Minibinder swaps against FlgN

The target is the flagellar protein FlgN from Bacillaceae.

Target sequence: MKSEKLIDTLNKLLALHQSLHKLGTQKTEVIKKGDIEALSSILKDENKHVMAINKLEEERKQQVMRLVSGHAIKGDEPTLTDVIEGLSSEEADKLVSLRDQLYTQLEELKSINTLNQELVYSSLQFVNYSLDLLMPRTQNMNYNKPTNKGQAEPVKRSVFDSKA

Starting binder sequence: SLLKKFDKFLKYFIQLMYIEPKILIIMGALDDGDEEKIDEAYELADKVEKEFKELRKRIKELEEEEEEEEEEE

Every structure and every effect on binding described here comes from computation, and none has been measured in an experiment.

Leu16→Tyr, in the binder's first helix, makes predicted binding much weaker. Leucine rests against target Asn116 and Gln117, whereas tyrosine hydrogen-bonds to the Gln117 backbone and leans toward Val120. The binder shifts, and its Leu2 and Phe9 lose hydrophobic contacts, which suggests that the ring fits only by displacing the helix. The starting design remains the parent sequence.

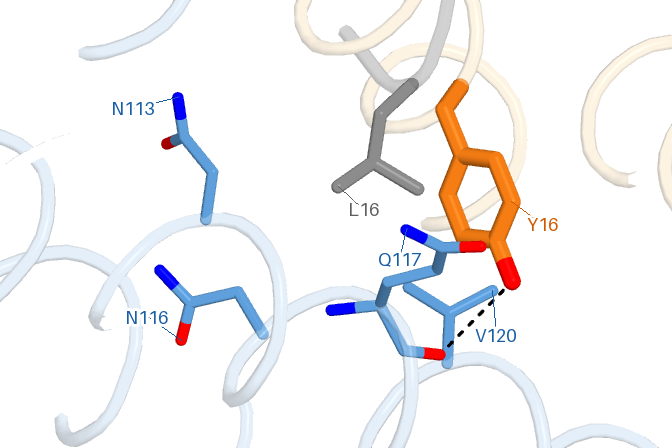
Leu16→Tyr beside target Asn116, Gln117 and Val120, with the old side chain in gray, the new one in orange and target residues in blue. Here and below, any dashes link polar atoms that lie close in one sampled model; the text follows the consensus of the predictions, so the two can differ.

Glu66→Asp, near the end of the second helix, leaves predicted binding about the same. Both acids form a salt bridge with target Lys110, so the shorter reach seems to be tolerated. The parent keeps Glu66.

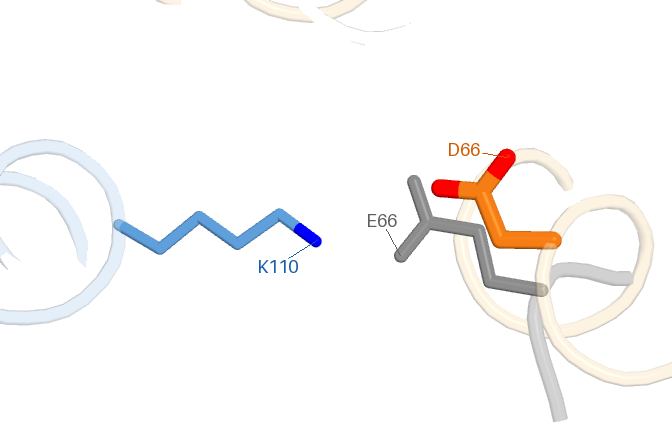
Glu66→Asp next to target Lys110.

With Leu24→Ile + Ala45→Tyr + Phe52→Tyr, predicted binding is weaker. Binder Ile24 keeps target Ile36 but loses Gly34 and Leu39, and binder Tyr52 loses target Gln117. Where alanine only grazed the target, Tyr45 lies against its Leu124, Val127, Asn128 and Leu131. That added surface apparently fails to offset the losses, though no single swap can be blamed.

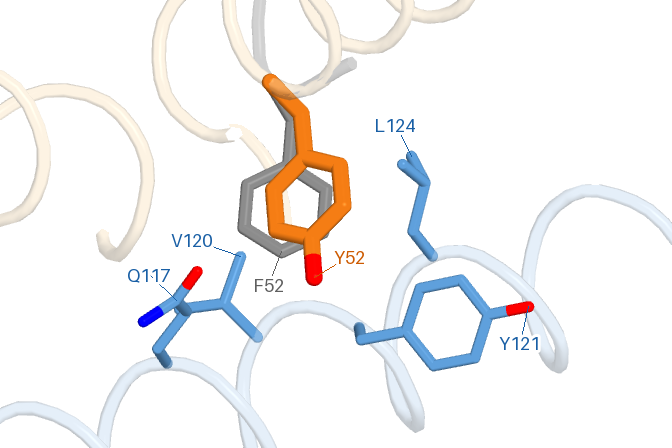
Phe52→Tyr among target Gln117, Val120, Tyr121 and Leu124.

Leu3→Glu + Glu20→Val + Glu49→Val gives far weaker predicted binding, and the mutant has no reliable placement on the target. In the parent, Leu3 lies against target Arg60, Glu20 forms a salt bridge with target Lys27, and Glu49 hardly reaches the target. Losing the bridge is a plausible cause, but there are no trustworthy new contacts to check.

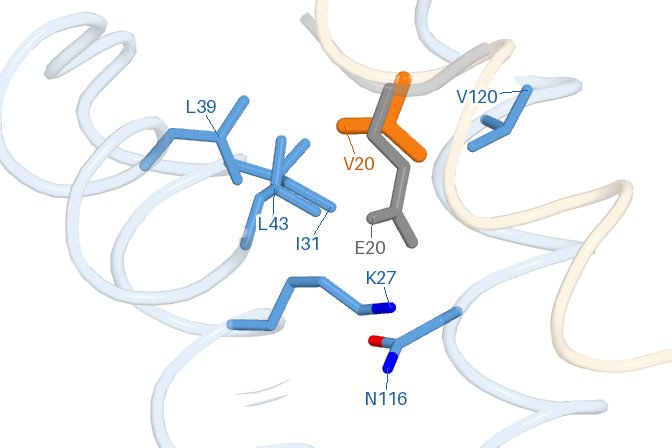
Glu20→Val near target Lys27, Ile31 and Leu39.

Predicted binding is also much weaker for Leu30→Phe, toward the end of the first helix. The ring keeps leucine's contacts with target Val127 and Leu131 and adds Ser130. However, the binder moves, and its Leu2, Phe6 and Phe9 lose contacts at the far end of the helix. Extra bulk at one end may lever the other out of place.

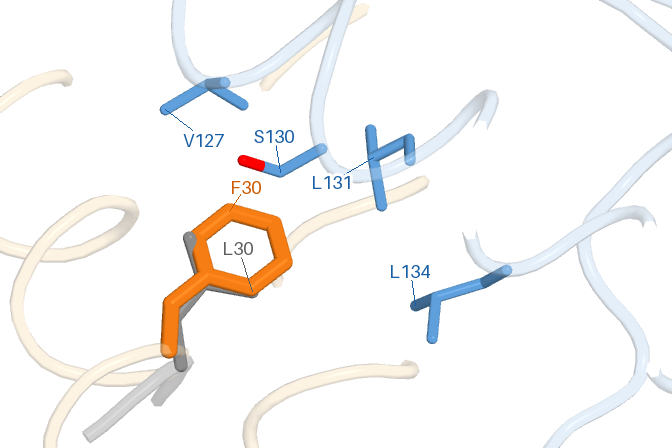
Leu30→Phe beside target Val127, Ser130 and Leu131.

Ile23→Ala + Glu49→Val + Arg56→Asn weakens predicted binding greatly and leaves the binder's position uncertain. The parent's Ile23 covers target Val120 and Leu124, which alanine is probably too short to do, and asparagine cannot reproduce the salt bridge from Arg56 to target Glu118. Val49 is common to both mutants that fail to settle, so it is a suspect too.

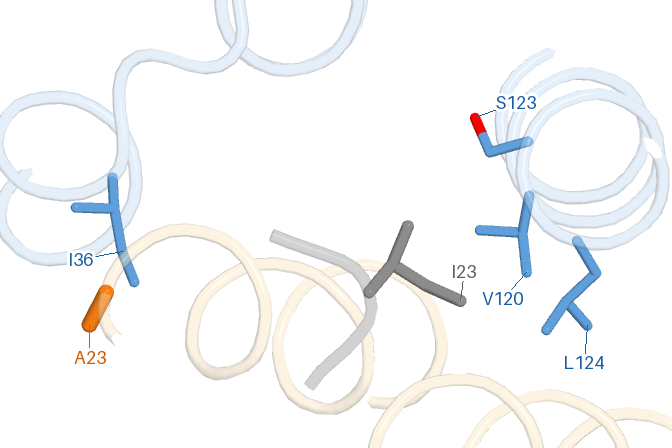
Ile23→Ala, overlaid on the parent's pose, near target Val120, Ser123 and Leu124.

For Ala45→Val, in the second helix, predicted binding is weaker. Alanine lightly touches target Leu124, Val127 and Leu131. Valine presses on Leu131, but the binder shifts and its Phe9 leaves target Leu106, Leu109 and Asn113. A branched side chain may be awkward in this gap.

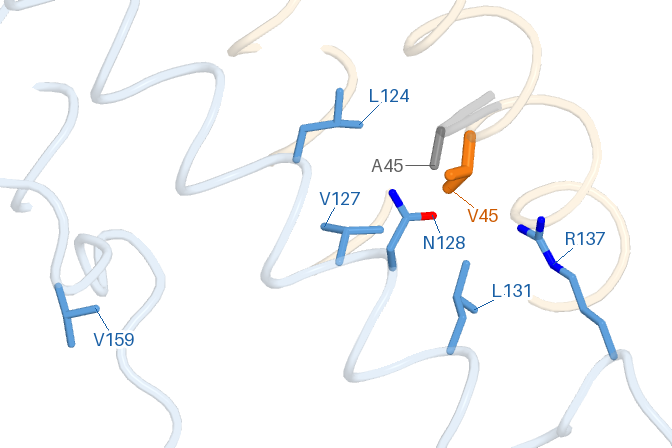
Ala45→Val facing target Leu124, Val127, Asn128 and Leu131.

Ser1→Leu + Leu24→Met + Phe52→Leu yields weaker predicted binding. Binder Leu1 finds target Thr79, and Met24 adds target Asp35 to the contacts that leucine had. Binder Leu52 no longer reaches target Leu124 as the ring did. The contacts, mostly gains, do not clearly explain the result.

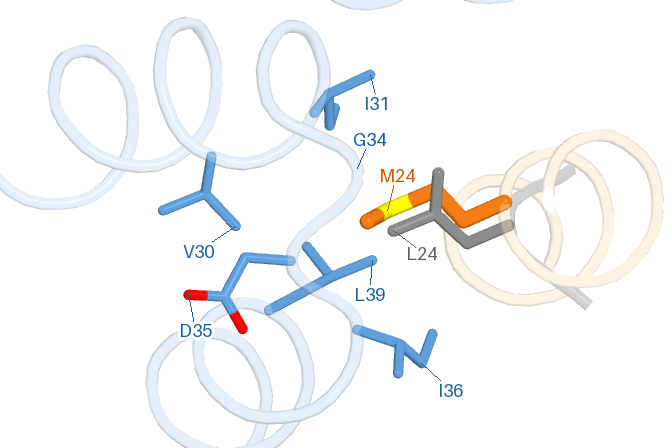
Leu24→Met beside target Gly34, Asp35, Ile36 and Leu39.

Leu24→Phe makes predicted binding far weaker. The ring meets the same target residues as leucine, namely Gly34 in a loop and the nearby Ile36 and Leu39. Farther along, binder Phe9 loses target Asn113 and binder Leu16 loses target Asn116. The site may be too tight to take a ring without disturbing the rest of the helix.

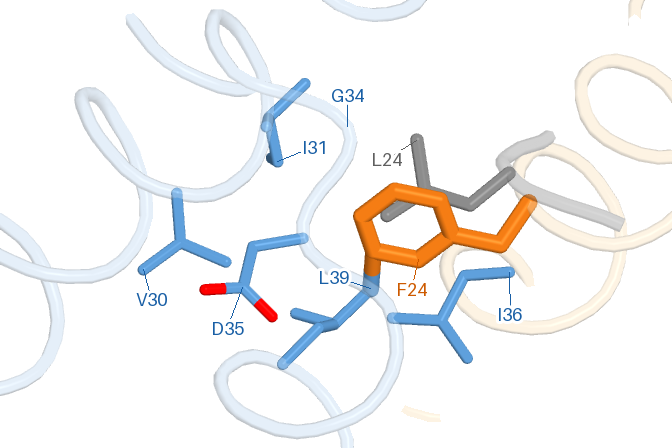
Leu24→Phe against target Gly34, Ile36 and Leu39.

With Ile25→Val + Ala45→Gly + Glu49→Arg, predicted binding is much weaker. Binder Arg49 gains a hydrogen bond to target Asn128, but Val25 loses a faint contact with target Ile36, and Gly45 only brushes target Leu131. Binder Leu2, Phe9 and Leu16 also lose contacts. Glycine tends to destabilize helices, which could contribute, although its effect is not isolated here.

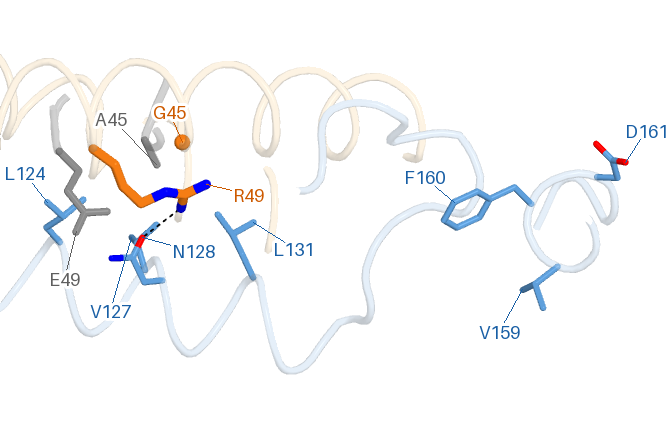
Glu49→Arg and Ala45→Gly near target Leu124, Val127, Asn128 and Leu131.

Tyr42→Arg, in the second helix, makes predicted binding stronger. Tyrosine rests on target Leu131 alone. Arginine keeps that contact, forms a salt bridge with target Asp132, and hydrogen-bonds to the backbone of target Leu131 and Met135. It also lies against the like-charged target Arg137, evidently at an acceptable cost. A long, positive hydrogen-bond donor seems well suited to this spot, where a target helix gives way to a loop and exposes backbone carbonyls. This mutant becomes the parent sequence.

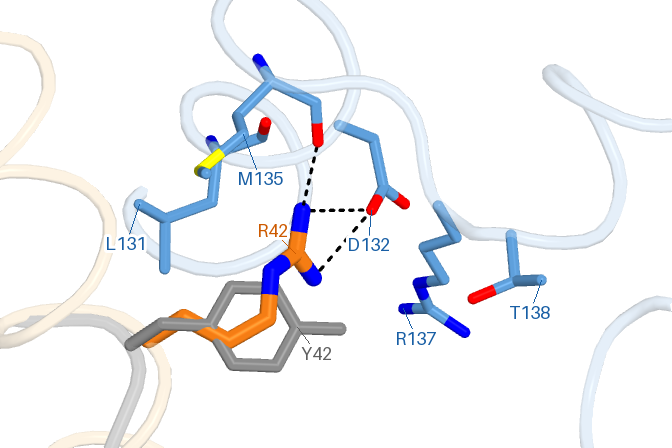
Tyr42→Arg among target Leu131, Asp132, Met135 and Arg137.

Phe6→Trp + Ile14→Tyr + Arg42→Leu brings no real change in predicted binding. Binder Trp6 trades target His17 for Leu20, Val50 and Leu106 and hydrogen-bonds to Asn54, while binder Tyr14 hydrogen-bonds to target Asn47. Leu42 keeps target Leu131 but has none of arginine's polar interactions. Gains on the first helix may cancel that loss, and the parent stays as it is.

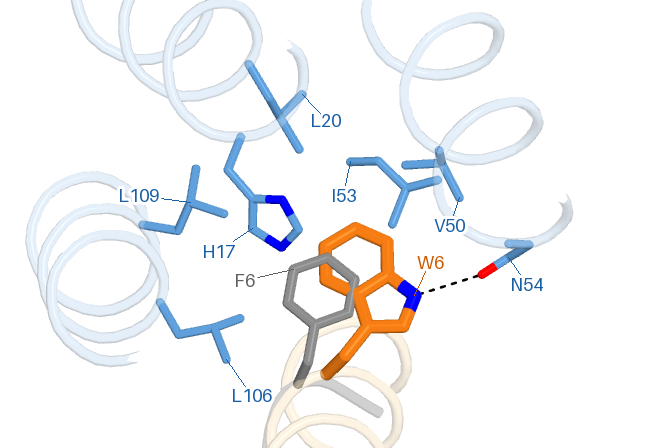
Phe6→Trp among target His17, Leu20, Val50, Ile53, Asn54 and Leu106.

Predicted binding is weaker for Phe6→Met + Ile23→Val + Asp39→Glu. The parent's Phe6 sits against target His17 and Ile53, whereas methionine makes only glancing contacts. Binder Val23 still covers target Val120 and Leu124, and binder Glu39 still meets target Met135. Loss of the ring is the likeliest cause, though it is not tested alone.

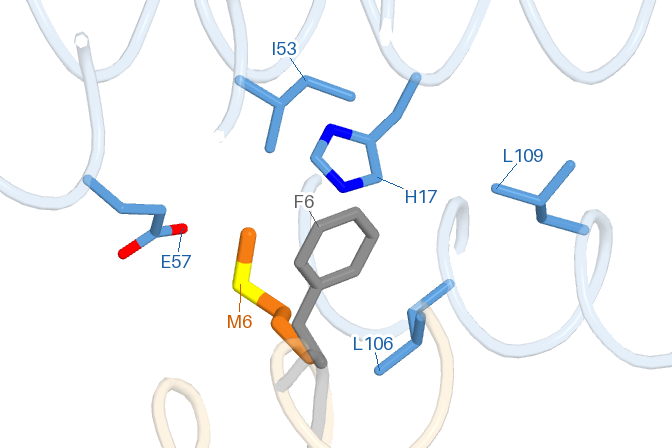
Phe6→Met near target His17, Ile53, Glu57 and Leu106.

Glu66→Lys weakens predicted binding. The new lysine finds a salt bridge with target Glu107, but it now places a positive charge near target Lys110, the glutamate's former partner. Since aspartate is tolerated, the sign of the charge appears to matter more here than the length.

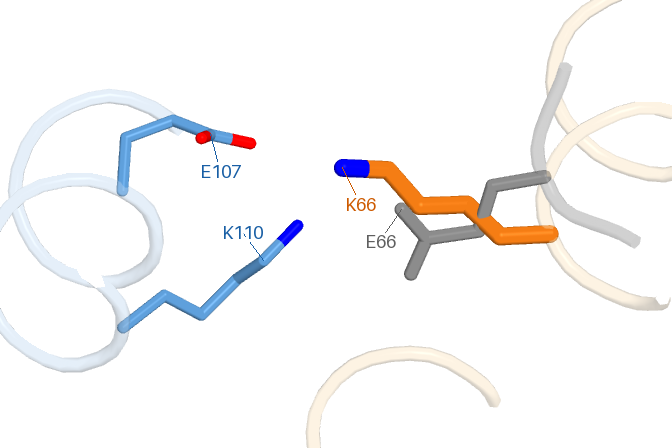
Glu66→Lys near target Glu107 and Lys110.

Ala45→Val, now in the parent carrying Arg42, again gives weaker predicted binding. Valine turns light contacts with target Val127 and Leu131 into firmer ones, but the binder shifts and its Lys5, Phe6 and Phe9 lose contacts. The same behavior in both backgrounds supports the idea that valine pries the binder out of position.

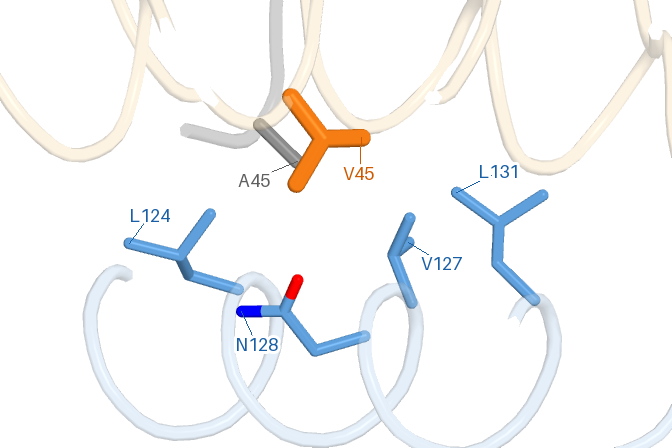
Ala45→Val beside target Leu124, Val127, Asn128 and Leu131.

With Leu3→Phe + Leu24→Val + Ile26→Leu, predicted binding is stronger. The parent's Leu3 touches only target Glu57, while phenylalanine also reaches target Leu10, Arg60, Leu80 and Leu102. Binder Val24 keeps target Ile31, Gly34, Ile36 and Leu39 despite its smaller size, and binder Leu26 stays on target Val127. The ring filling a largely hydrophobic pocket is the most visible gain, but the credit belongs to the swaps as a group. All three enter the parent sequence.

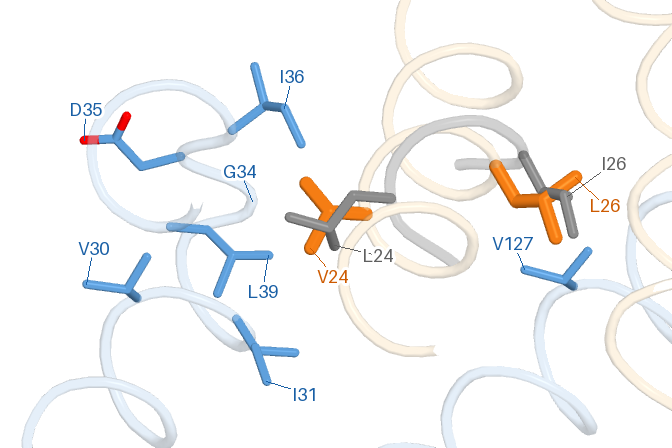
Leu24→Val and Ile26→Leu with target Ile31, Gly34, Ile36, Leu39 and Val127.

Phe9→Val + Glu20→Thr + Val24→Ile makes predicted binding far weaker. Binder Val9 keeps target Leu106, Leu109 and Lys110 but falls short of Asn113. Thr20 gives up the salt bridge with target Lys27, and Ile24 loses target Ile31. Any of these could contribute.

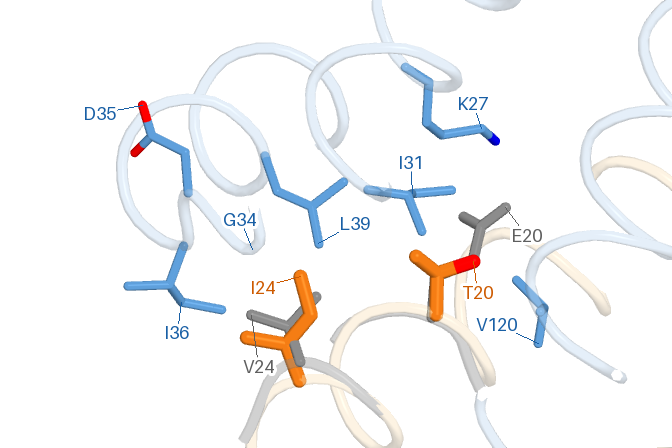
Glu20→Thr and Val24→Ile near target Lys27, Ile31, Ile36, Leu39 and Val120.

For Glu20→Thr alone, predicted binding is weaker. Threonine keeps target Ile31, adds Leu39 and Val120, and removes a negative charge near target Glu46, yet these changes apparently do not repay the lost bridge to Lys27. The drop is smaller than in the preceding mutant, which implies a further cost there from Val9, Ile24 or both.

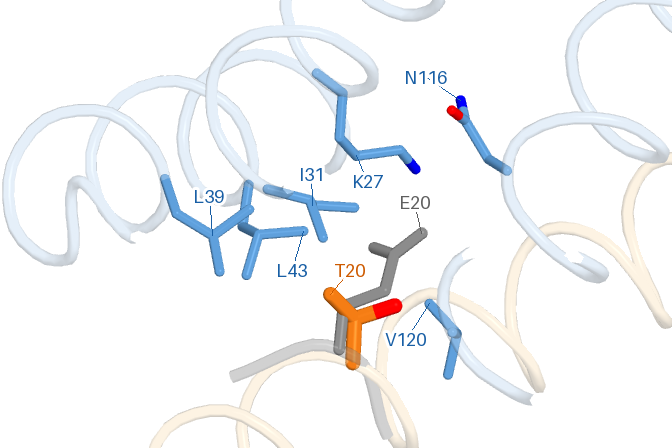
Glu20→Thr among target Lys27, Ile31, Leu39 and Val120.

Glu49→Gln leaves predicted binding essentially unchanged. Both side chains lie against target Leu124 and hydrogen-bond to target Asn128, so the charge seems dispensable. The parent keeps Glu49.

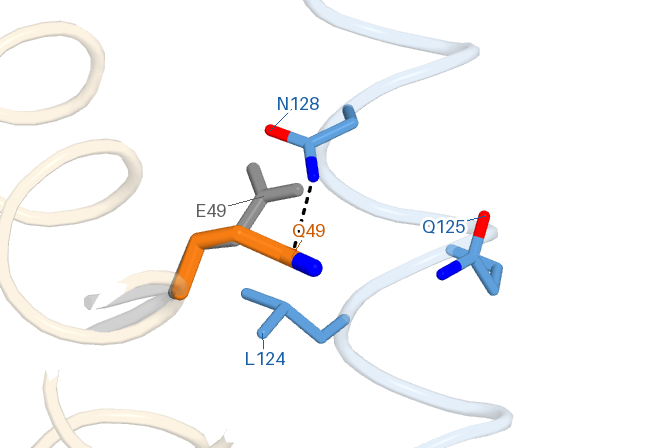
Glu49→Gln beside target Leu124 and Asn128.

The best design carries Leu3→Phe + Leu24→Val + Ile26→Leu + Tyr42→Arg. Its predicted binding is much stronger than that of the starting design, and its interface is modelled with confidence.

Final binder sequence: SLFKKFDKFLKYFIQLMYIEPKIVILMGALDDGDEEKIDEARELADKVEKEFKELRKRIKELEEEEEEEEEEE

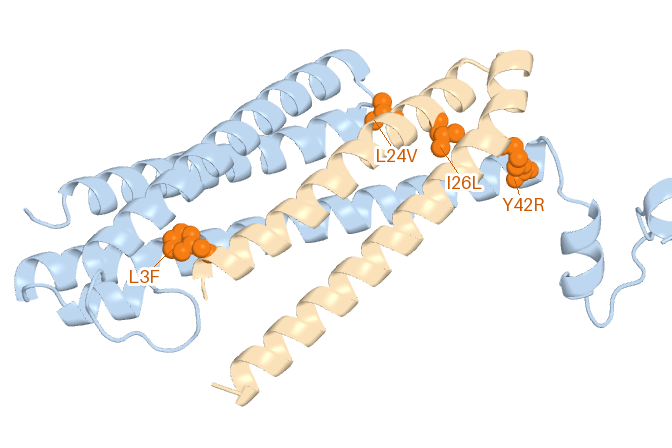
The final complex, with the target in pale blue, the binder in pale orange and the side chains that differ from the start as orange spheres.

Against FlgN, the predictions favor a long hydrophobic face on the binder's first helix. The rings of Phe3, Phe6, Phe9 and Phe13 cover the target surface that includes Leu10, His17, Leu20, Leu102, Leu106 and Leu109. Farther along, aliphatic side chains are favored, with leucine at binder positions 16 and 30 and valine or leucine at 24. Binder Ile23 and, from the second helix, Phe52 cover the area around target Val120, although neither is varied alone.

Around this face, the predictions favor glutamate at binder position 20 for target Lys27, either acid at 66 for target Lys110, and arginine at 42 for target Asp132 and the nearby backbone. Position 49 accepts glutamate or glutamine for the hydrogen bond to target Asn128, and 45 is best left as alanine. They disfavor aromatic rings at 16, 24 and 30, valine at 45, threonine at 20 and lysine at 66. On this target, a larger side chain that gains a contact locally often costs contacts elsewhere along the binder.